User: Which surface of the STAS domain-containing protein from Streptomyces does this nanobody cover?

Target: MGTRIALSPGGRAATLTVDSDIDDRARPGIESAAARLPFTVRYLTLDLARVDFVDSSLLHVLRTVDLSVSGRGGLLRVRGLRPQPSRLLTLAADLWPEARWQAYAATAGSN

Starting nanobody: QVQLQESGGGLVQSGGSLRLSCAASRNILILSSIGWYRQAPGNQRELVASIRMSGRANYVDSVKGRFTISRDIAENTVYLQMNSLNPEDTAVYYCKGELSLFDDKRDYWGKGTQVTVSS

Modelled complex:
């Protein structure tokens, strides 16, 4: 399975780890995994350290998951961006400067 | 802003082949799909073929088996291989890139390249 969930002992934090390319085939599984998270989860990390290739499906995943977590007062962060996914987010930030794409790219690189 | 530039059009005899290229100014992986449209004089612009970045292609019936759409991610280019051409294929061919992100839908069009098939 290309998507895994790990919860903290108190259920307030989770890590969603993707272990596949992110394209239109992978998108539904990732979004479904995020939708199944307990409502108590306030801190979600999307771990992309094992993801070599993405298309625009990454943007859809990020927006959908971020809206879900933000809607419950929580926070999404991205960790482990490889070069190609990072370059795609940078392009997205150029096309949508008001959106959060650059923030994801900046914070993921610090990890 | 994504710019698309077509090339490869020209004059060809019936039964011949041409390969059209569509080069993008930005990484094509940002697009949901890229397609080819054509417009003959007096007609509406019509879809010919499209391809998603996963590689999945769609064709209109009139070109199935004769035309092949493909993409080269490294060259940032989409191709339309046109075989067994006939005069009814004569048209200006346009490349269209579709960017669809939630409610934000943008279409990017090239300027077109003329294909003329002589009988």

Model: It covers a hydrophobic helical face, including target Leu88, Leu91 and Leu95, along with nearby Trp96 and loops bearing Asp24 and Asp55. The structures and binding effects here are all computed, and none is an experimental measurement. Nanobody numbering is sequential along the chain.

User: What does L29R do in CDR1?

Model: Predicted binding is stronger, and this variant becomes the incumbent. Like leucine, arginine lies against target Phe53 and Asp55 and keeps a backbone hydrogen bond to target Ser56. Its charge may suit the acidic surroundings. Elsewhere, binder Arg56 gains a salt bridge to target Asp24, while binder Ile73 leaves target Phe53.

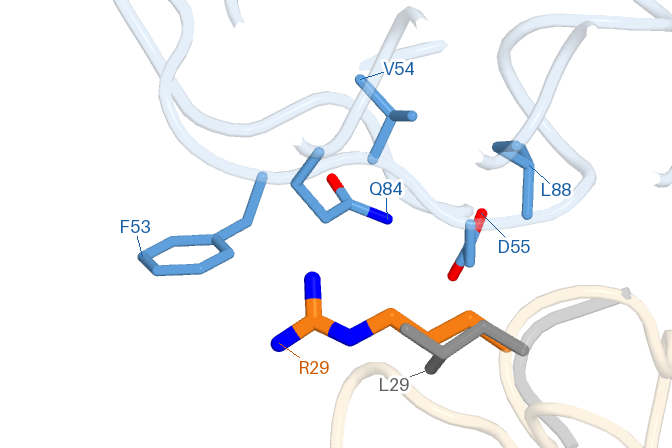
L29R near target Phe53 and Asp55, with the old side chain gray, the new one orange and target residues blue. These views use one predicted model apiece and draw its polar contacts as dashes; a bond that most other predictions lack is treated as absent in the text.

User: What about L31F+L101A?

Model: The pair comes out ahead in the prediction, and both replacements carry forward. CDR1 position 31 only grazes target Ser56 either way. In CDR3, alanine gives up leucine's contacts with target Leu59, His60, Arg63 and Trp101, keeping Trp96. Binder Ile30 now reaches Trp96, and binder Ser100 and Phe102 gain hydrogen bonds to His60. The loops may settle better, though neither replacement can take sole credit.

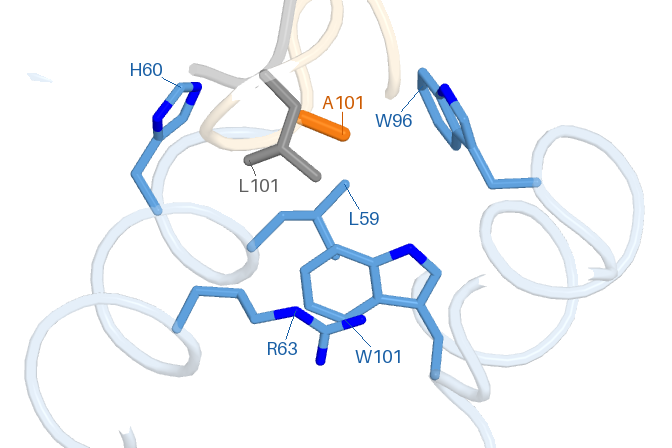
L101A beside target Leu59, His60, Trp96 and Trp101.

User: How does F31L+F102A fare?

Model: The modelled interaction gets weaker. Position 31 remains peripheral, but binder Ile30 loses target Trp96. In CDR3, alanine retains Phe102's contact with target Arg63 but lacks its Leu67 contact and backbone bond to His60. This variant cannot separate the effects.

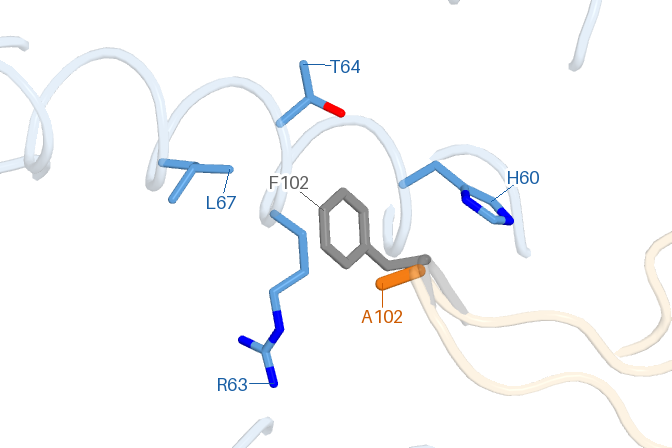
F102A near target His60, Arg63 and Leu67.

User: And N27Q+F102A?

Model: It underperforms in silico. In CDR1, Asn27 hardly reaches target Leu91, whereas the longer glutamine meets Leu88 and Leu91 and hydrogen-bonds to Gln84. However, binder Ala102 only brushes target Arg63, and binder Ile30 again loses Trp96. New contacts in one place may cost fit elsewhere.

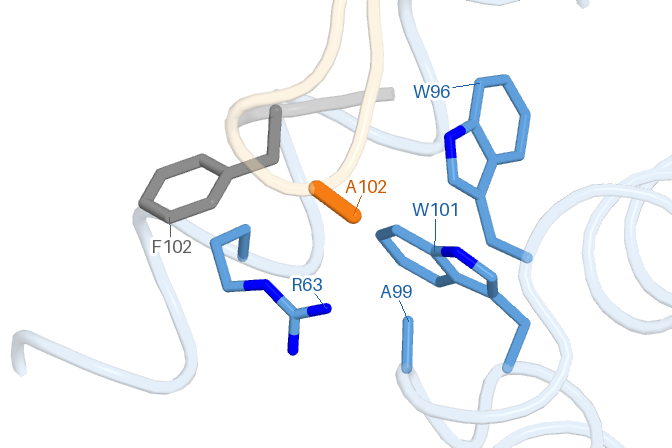
F102A near target Arg63 and Trp101, with the old binder laid onto the new pose.

User: What happens with L99I+S100I+A101V in CDR3?

Model: Predicted binding is much weaker. Binder position 99 stays on target Trp96, and Val101 adds target Leu59 and Trp101. But binder Ile100 loses serine's hydrogen bonds to target His60, and Ile30 loses Trp96. Consecutive beta-branched residues may also constrain the loop unfavorably.

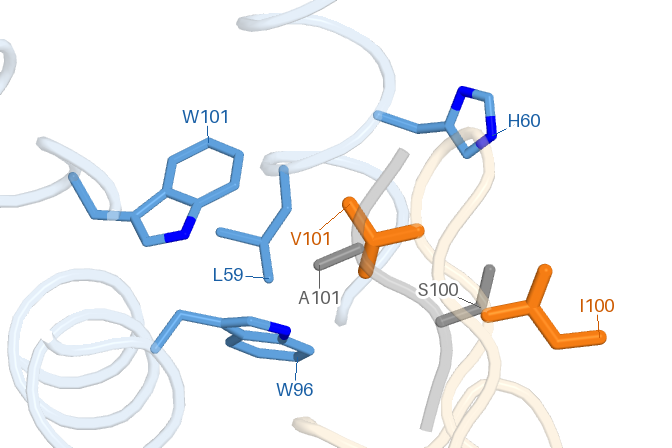
A101V and S100I near target Leu59, His60 and Trp96.

User: How about R29N+F31L+R56S?

Model: This is a far poorer predicted binder. Binder Asn29 keeps arginine's contacts and adds a hydrogen bond to the target Val54 backbone, while Leu31 stays marginal. In CDR2, serine cannot replace Arg56's salt bridge to target Asp24. Some bonds to target His60 also disappear, as does binder Ile30's contact with Trp96, so several losses could contribute.

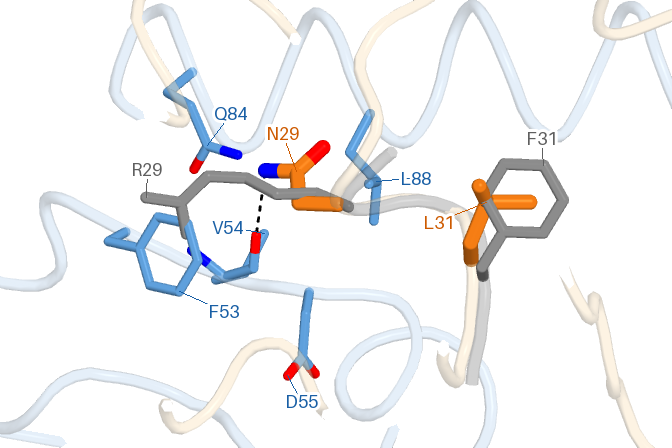
R29N and F31L with target Phe53, Val54 and Asp55.

User: What does I30W do?

Model: The modelled interaction gets much weaker. CDR1's Ile30 nestles among target Leu88, Leu91, Ala92, Leu95 and Trp96, but tryptophan retains only Leu91. Binder Arg26 loses its salt bridge to target Asp94, and binder Arg29 its hold on Asp55 and Ser56. The large ring probably fails to fit and displaces the loop.

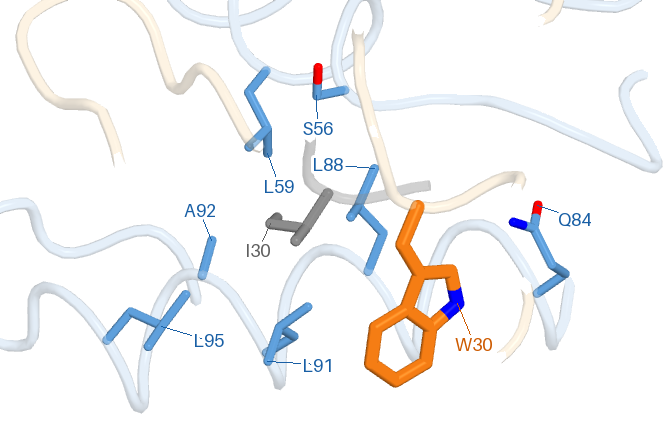
I30W among target Leu88, Leu91, Ala92 and Leu95.

User: And F102A alone?

Model: Predicted binding is essentially unchanged, and the incumbent stays. Alanine still touches target Arg63, and losing the Leu67 contact and His60 backbone bond costs little. The ring looks dispensable, which points toward F31L and N27Q in the earlier pairs.

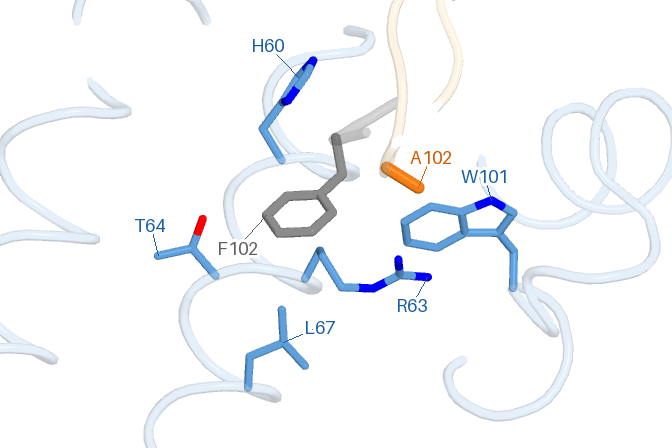
F102A beside target His60, Arg63 and Leu67.

User: What comes of R26F+F102D+R106P?

Model: It falls far behind in the prediction, with no reliable placement on the target. The replacements remove CDR1 Arg26, which pairs with target Asp94, and CDR3 Arg106, which contacts target Leu95 and Trp96. They also put a charge where binder Phe102 meets target Leu67. Which matters most is unresolved.

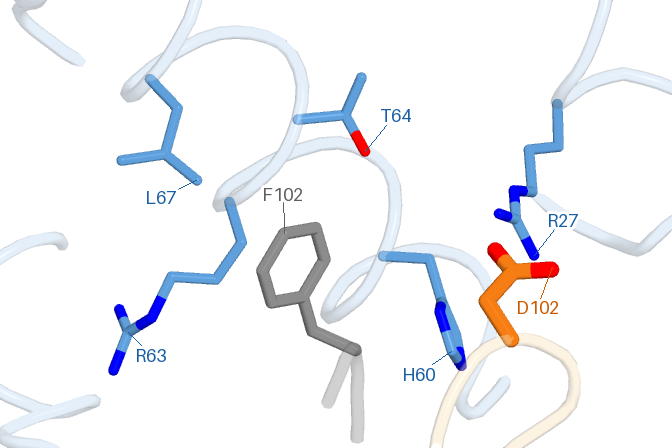
F102D near target His60, Arg63 and Leu67, with the variant laid onto the incumbent's pose.

User: How does I30Y+L99G do?

Model: It underperforms badly in silico, and its binding position is uncertain. Tyrosine may be too large for the hydrophobic patch holding binder Ile30, while glycine removes the side chain that binder Leu99 rests on target Trp96.

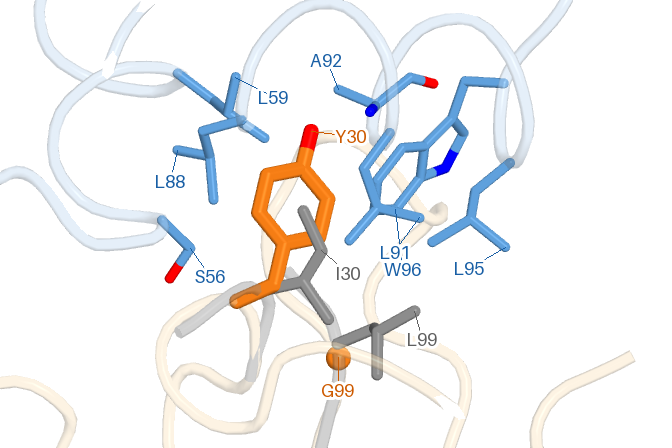
I30Y and L99G near target Leu91, Leu95 and Trp96, with the variant laid onto the incumbent's pose.

User: What about F31L by itself?

Model: Predicted binding is weaker. Either side chain only skims target Ser56, so direct contacts do not explain it. Binder Ile30 loses target Trp96, suggesting that phenylalanine helps position its neighbor in this design.

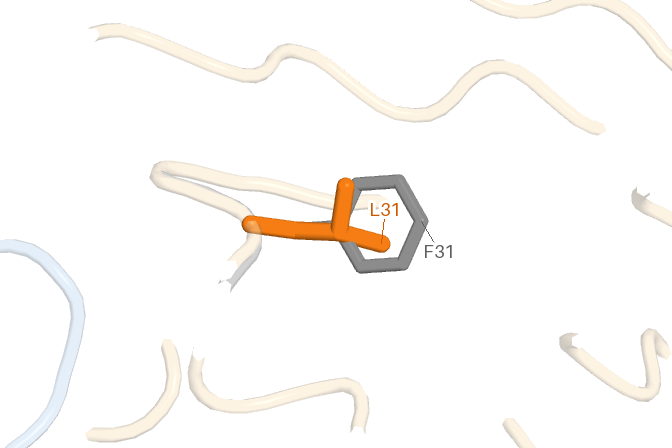
F31L, with no target residue close enough to be drawn.

User: And R29L+M53F+R56S?

Model: The variant comes out far behind in the prediction. Binder Leu29 keeps target Asp55 and Ser56 but loses target Phe53. In CDR2, phenylalanine keeps methionine's Asp55 contact and adds target Asp23. However, the binder's Arg56 salt bridge and Ser54 hydrogen bond to target Asp24 both vanish. Removing arginines beside this acidic surface plausibly hurts.

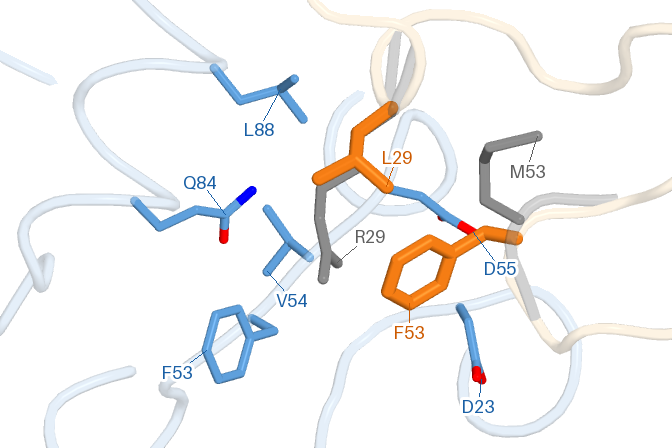
R29L and M53F near target Asp23, Phe53 and Asp55.

User: What does I30L+F102M give?

Model: It gives a much poorer predicted binder. Binder Leu30 keeps target Leu88, Leu91 and Leu95 but misses Ala92 and Trp96. Binder Met102 stays on target Arg63, trading His60 and Leu67 for Trp101. Since position 102 tolerates alanine, the altered branching at position 30 is the likelier cause, though it is not isolated.

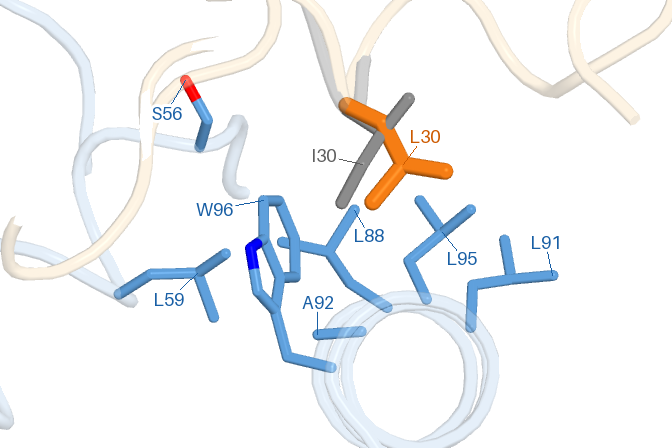
I30L among target Leu88, Ala92, Leu95 and Trp96.

User: How about R52G in CDR2?

Model: Predicted binding is far weaker, and no dependable pose emerges. Binder Arg52 lies against target Asp24 and forms a salt bridge with it. Glycine offers neither interaction and may also loosen the loop.

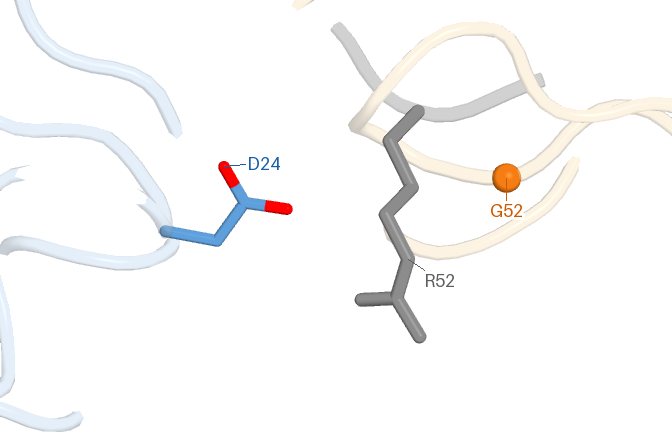
R52G opposite target Asp24.

User: What happens with F31L+L99F+F102A?

Model: It outperforms the incumbent in silico and takes its place, with all three replacements kept. Where binder Leu99 touches only target Trp96, phenylalanine also reaches target Ser56, Leu59 and Trp101. Binder Leu31 and Ser32 now hydrogen-bond to target Ser56, and binder Ala102 holds His60 and Arg63, although binder Arg52 loses its salt bridge. F31L+F102A without L99F is a poorer predicted binder, so the new ring makes the difference here, probably by filling the space beside the tryptophans.

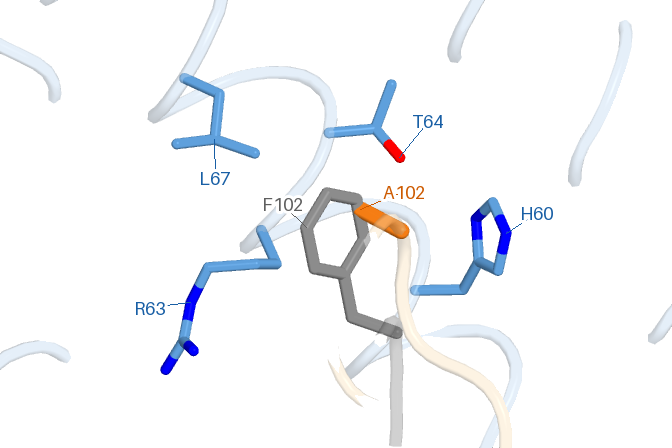
F102A near target His60, Arg63 and Leu67.

User: And R26Y+R52Y+S54Y?

Model: The modelled interaction gets far weaker. Neither binder Tyr26 nor Tyr52 keeps a stable contact, whereas the arginines engage target Asp94 and Asp24, respectively. CDR2's Tyr54 touches Asp24 but loses serine's hydrogen bond. Bulky neutral rings seem poor partners for these carboxylates.

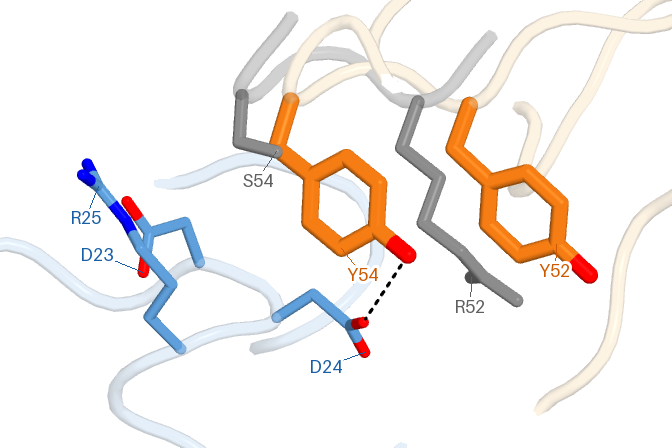
S54Y and R52Y near target Asp23, Asp24 and Arg25.

User: How does S32N+D104A fare?

Model: It is a far poorer predicted binder, without a trustworthy pose. CDR1's Ser32 hydrogen-bonds to target Ser56 through backbone and side chain, an arrangement asparagine may disrupt. CDR3's Asp104 only grazes target Arg63, Ala99 and Trp101, but could support the loop's shape.

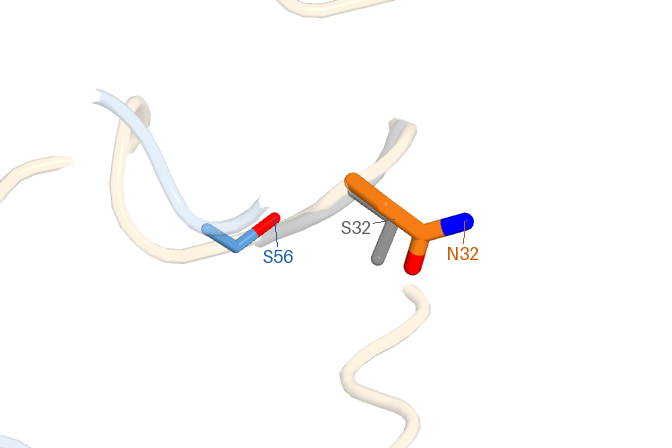
S32N near target Ser56, with the variant laid onto the incumbent's pose.

User: What does R26F do alone?

Model: Predicted binding is weaker. Binder Arg26 rests on target Leu91 and Leu95 and pairs with Asp94, while phenylalanine makes no lasting contact. Arginine's flexible chain and charged tip appear to suit this hydrophobic patch with an acidic edge.

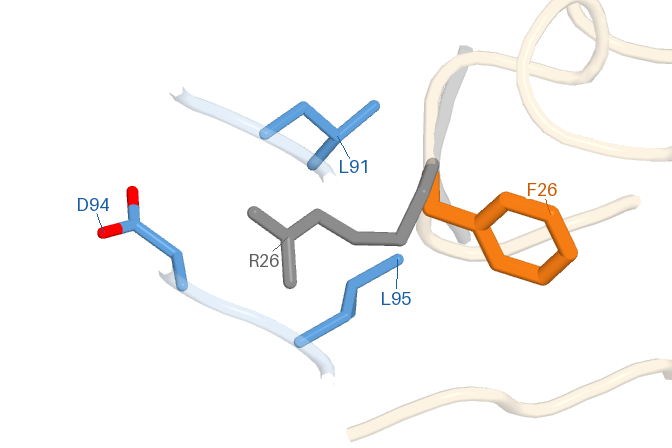
R26F near target Leu91, Asp94 and Leu95.

User: Which design is best overall, and what does this target want?

Model: The best carries L29R+L99F+L101A+F102A, with position 31 back to leucine. Its predicted binding is far stronger than the starting nanobody's, and its modelled interface is confident.

Final nanobody: QVQLQESGGGLVQSGGSLRLSCAASRNIRILSSIGWYRQAPGNQRELVASIRMSGRANYVDSVKGRFTISRDIAENTVYLQMNSLNPEDTAVYYCKGEFSAADDKRDYWGKGTQVTVSS

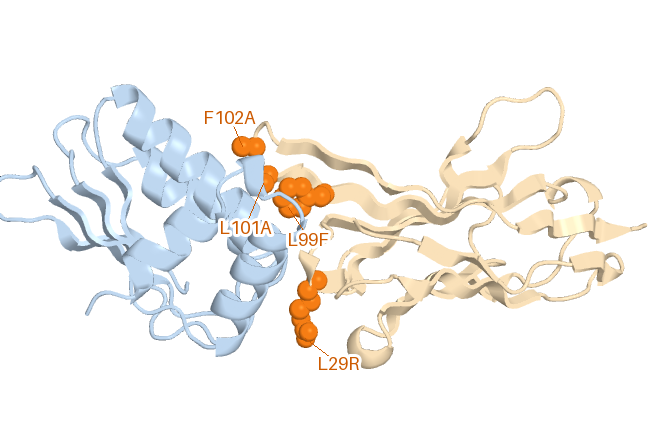
The final complex, with the target pale blue, the binder pale orange and side chains that differ from the start as orange spheres.

The predictions favor a snug hydrophobic center: binder Ile30 against target Leu88, Leu91, Ala92, Leu95 and Trp96, and an aromatic ring at binder position 99 between target Leu59, Trp96 and Trp101. Alanine suffices at binder positions 101 and 102.

Around that center, they favor arginines facing the target's aspartates: binder Arg26 at Asp94, Arg29 near Asp55, and Arg52 and Arg56 at Asp24. Small hydroxyl side chains supply hydrogen bonds, from binder Ser32 to target Ser56 and binder Ser54 to target Asp24. The predictions argue against enlarging or reshaping Ile30, removing those arginines, or crowding the serine positions, though several of these warnings rest on combined replacements.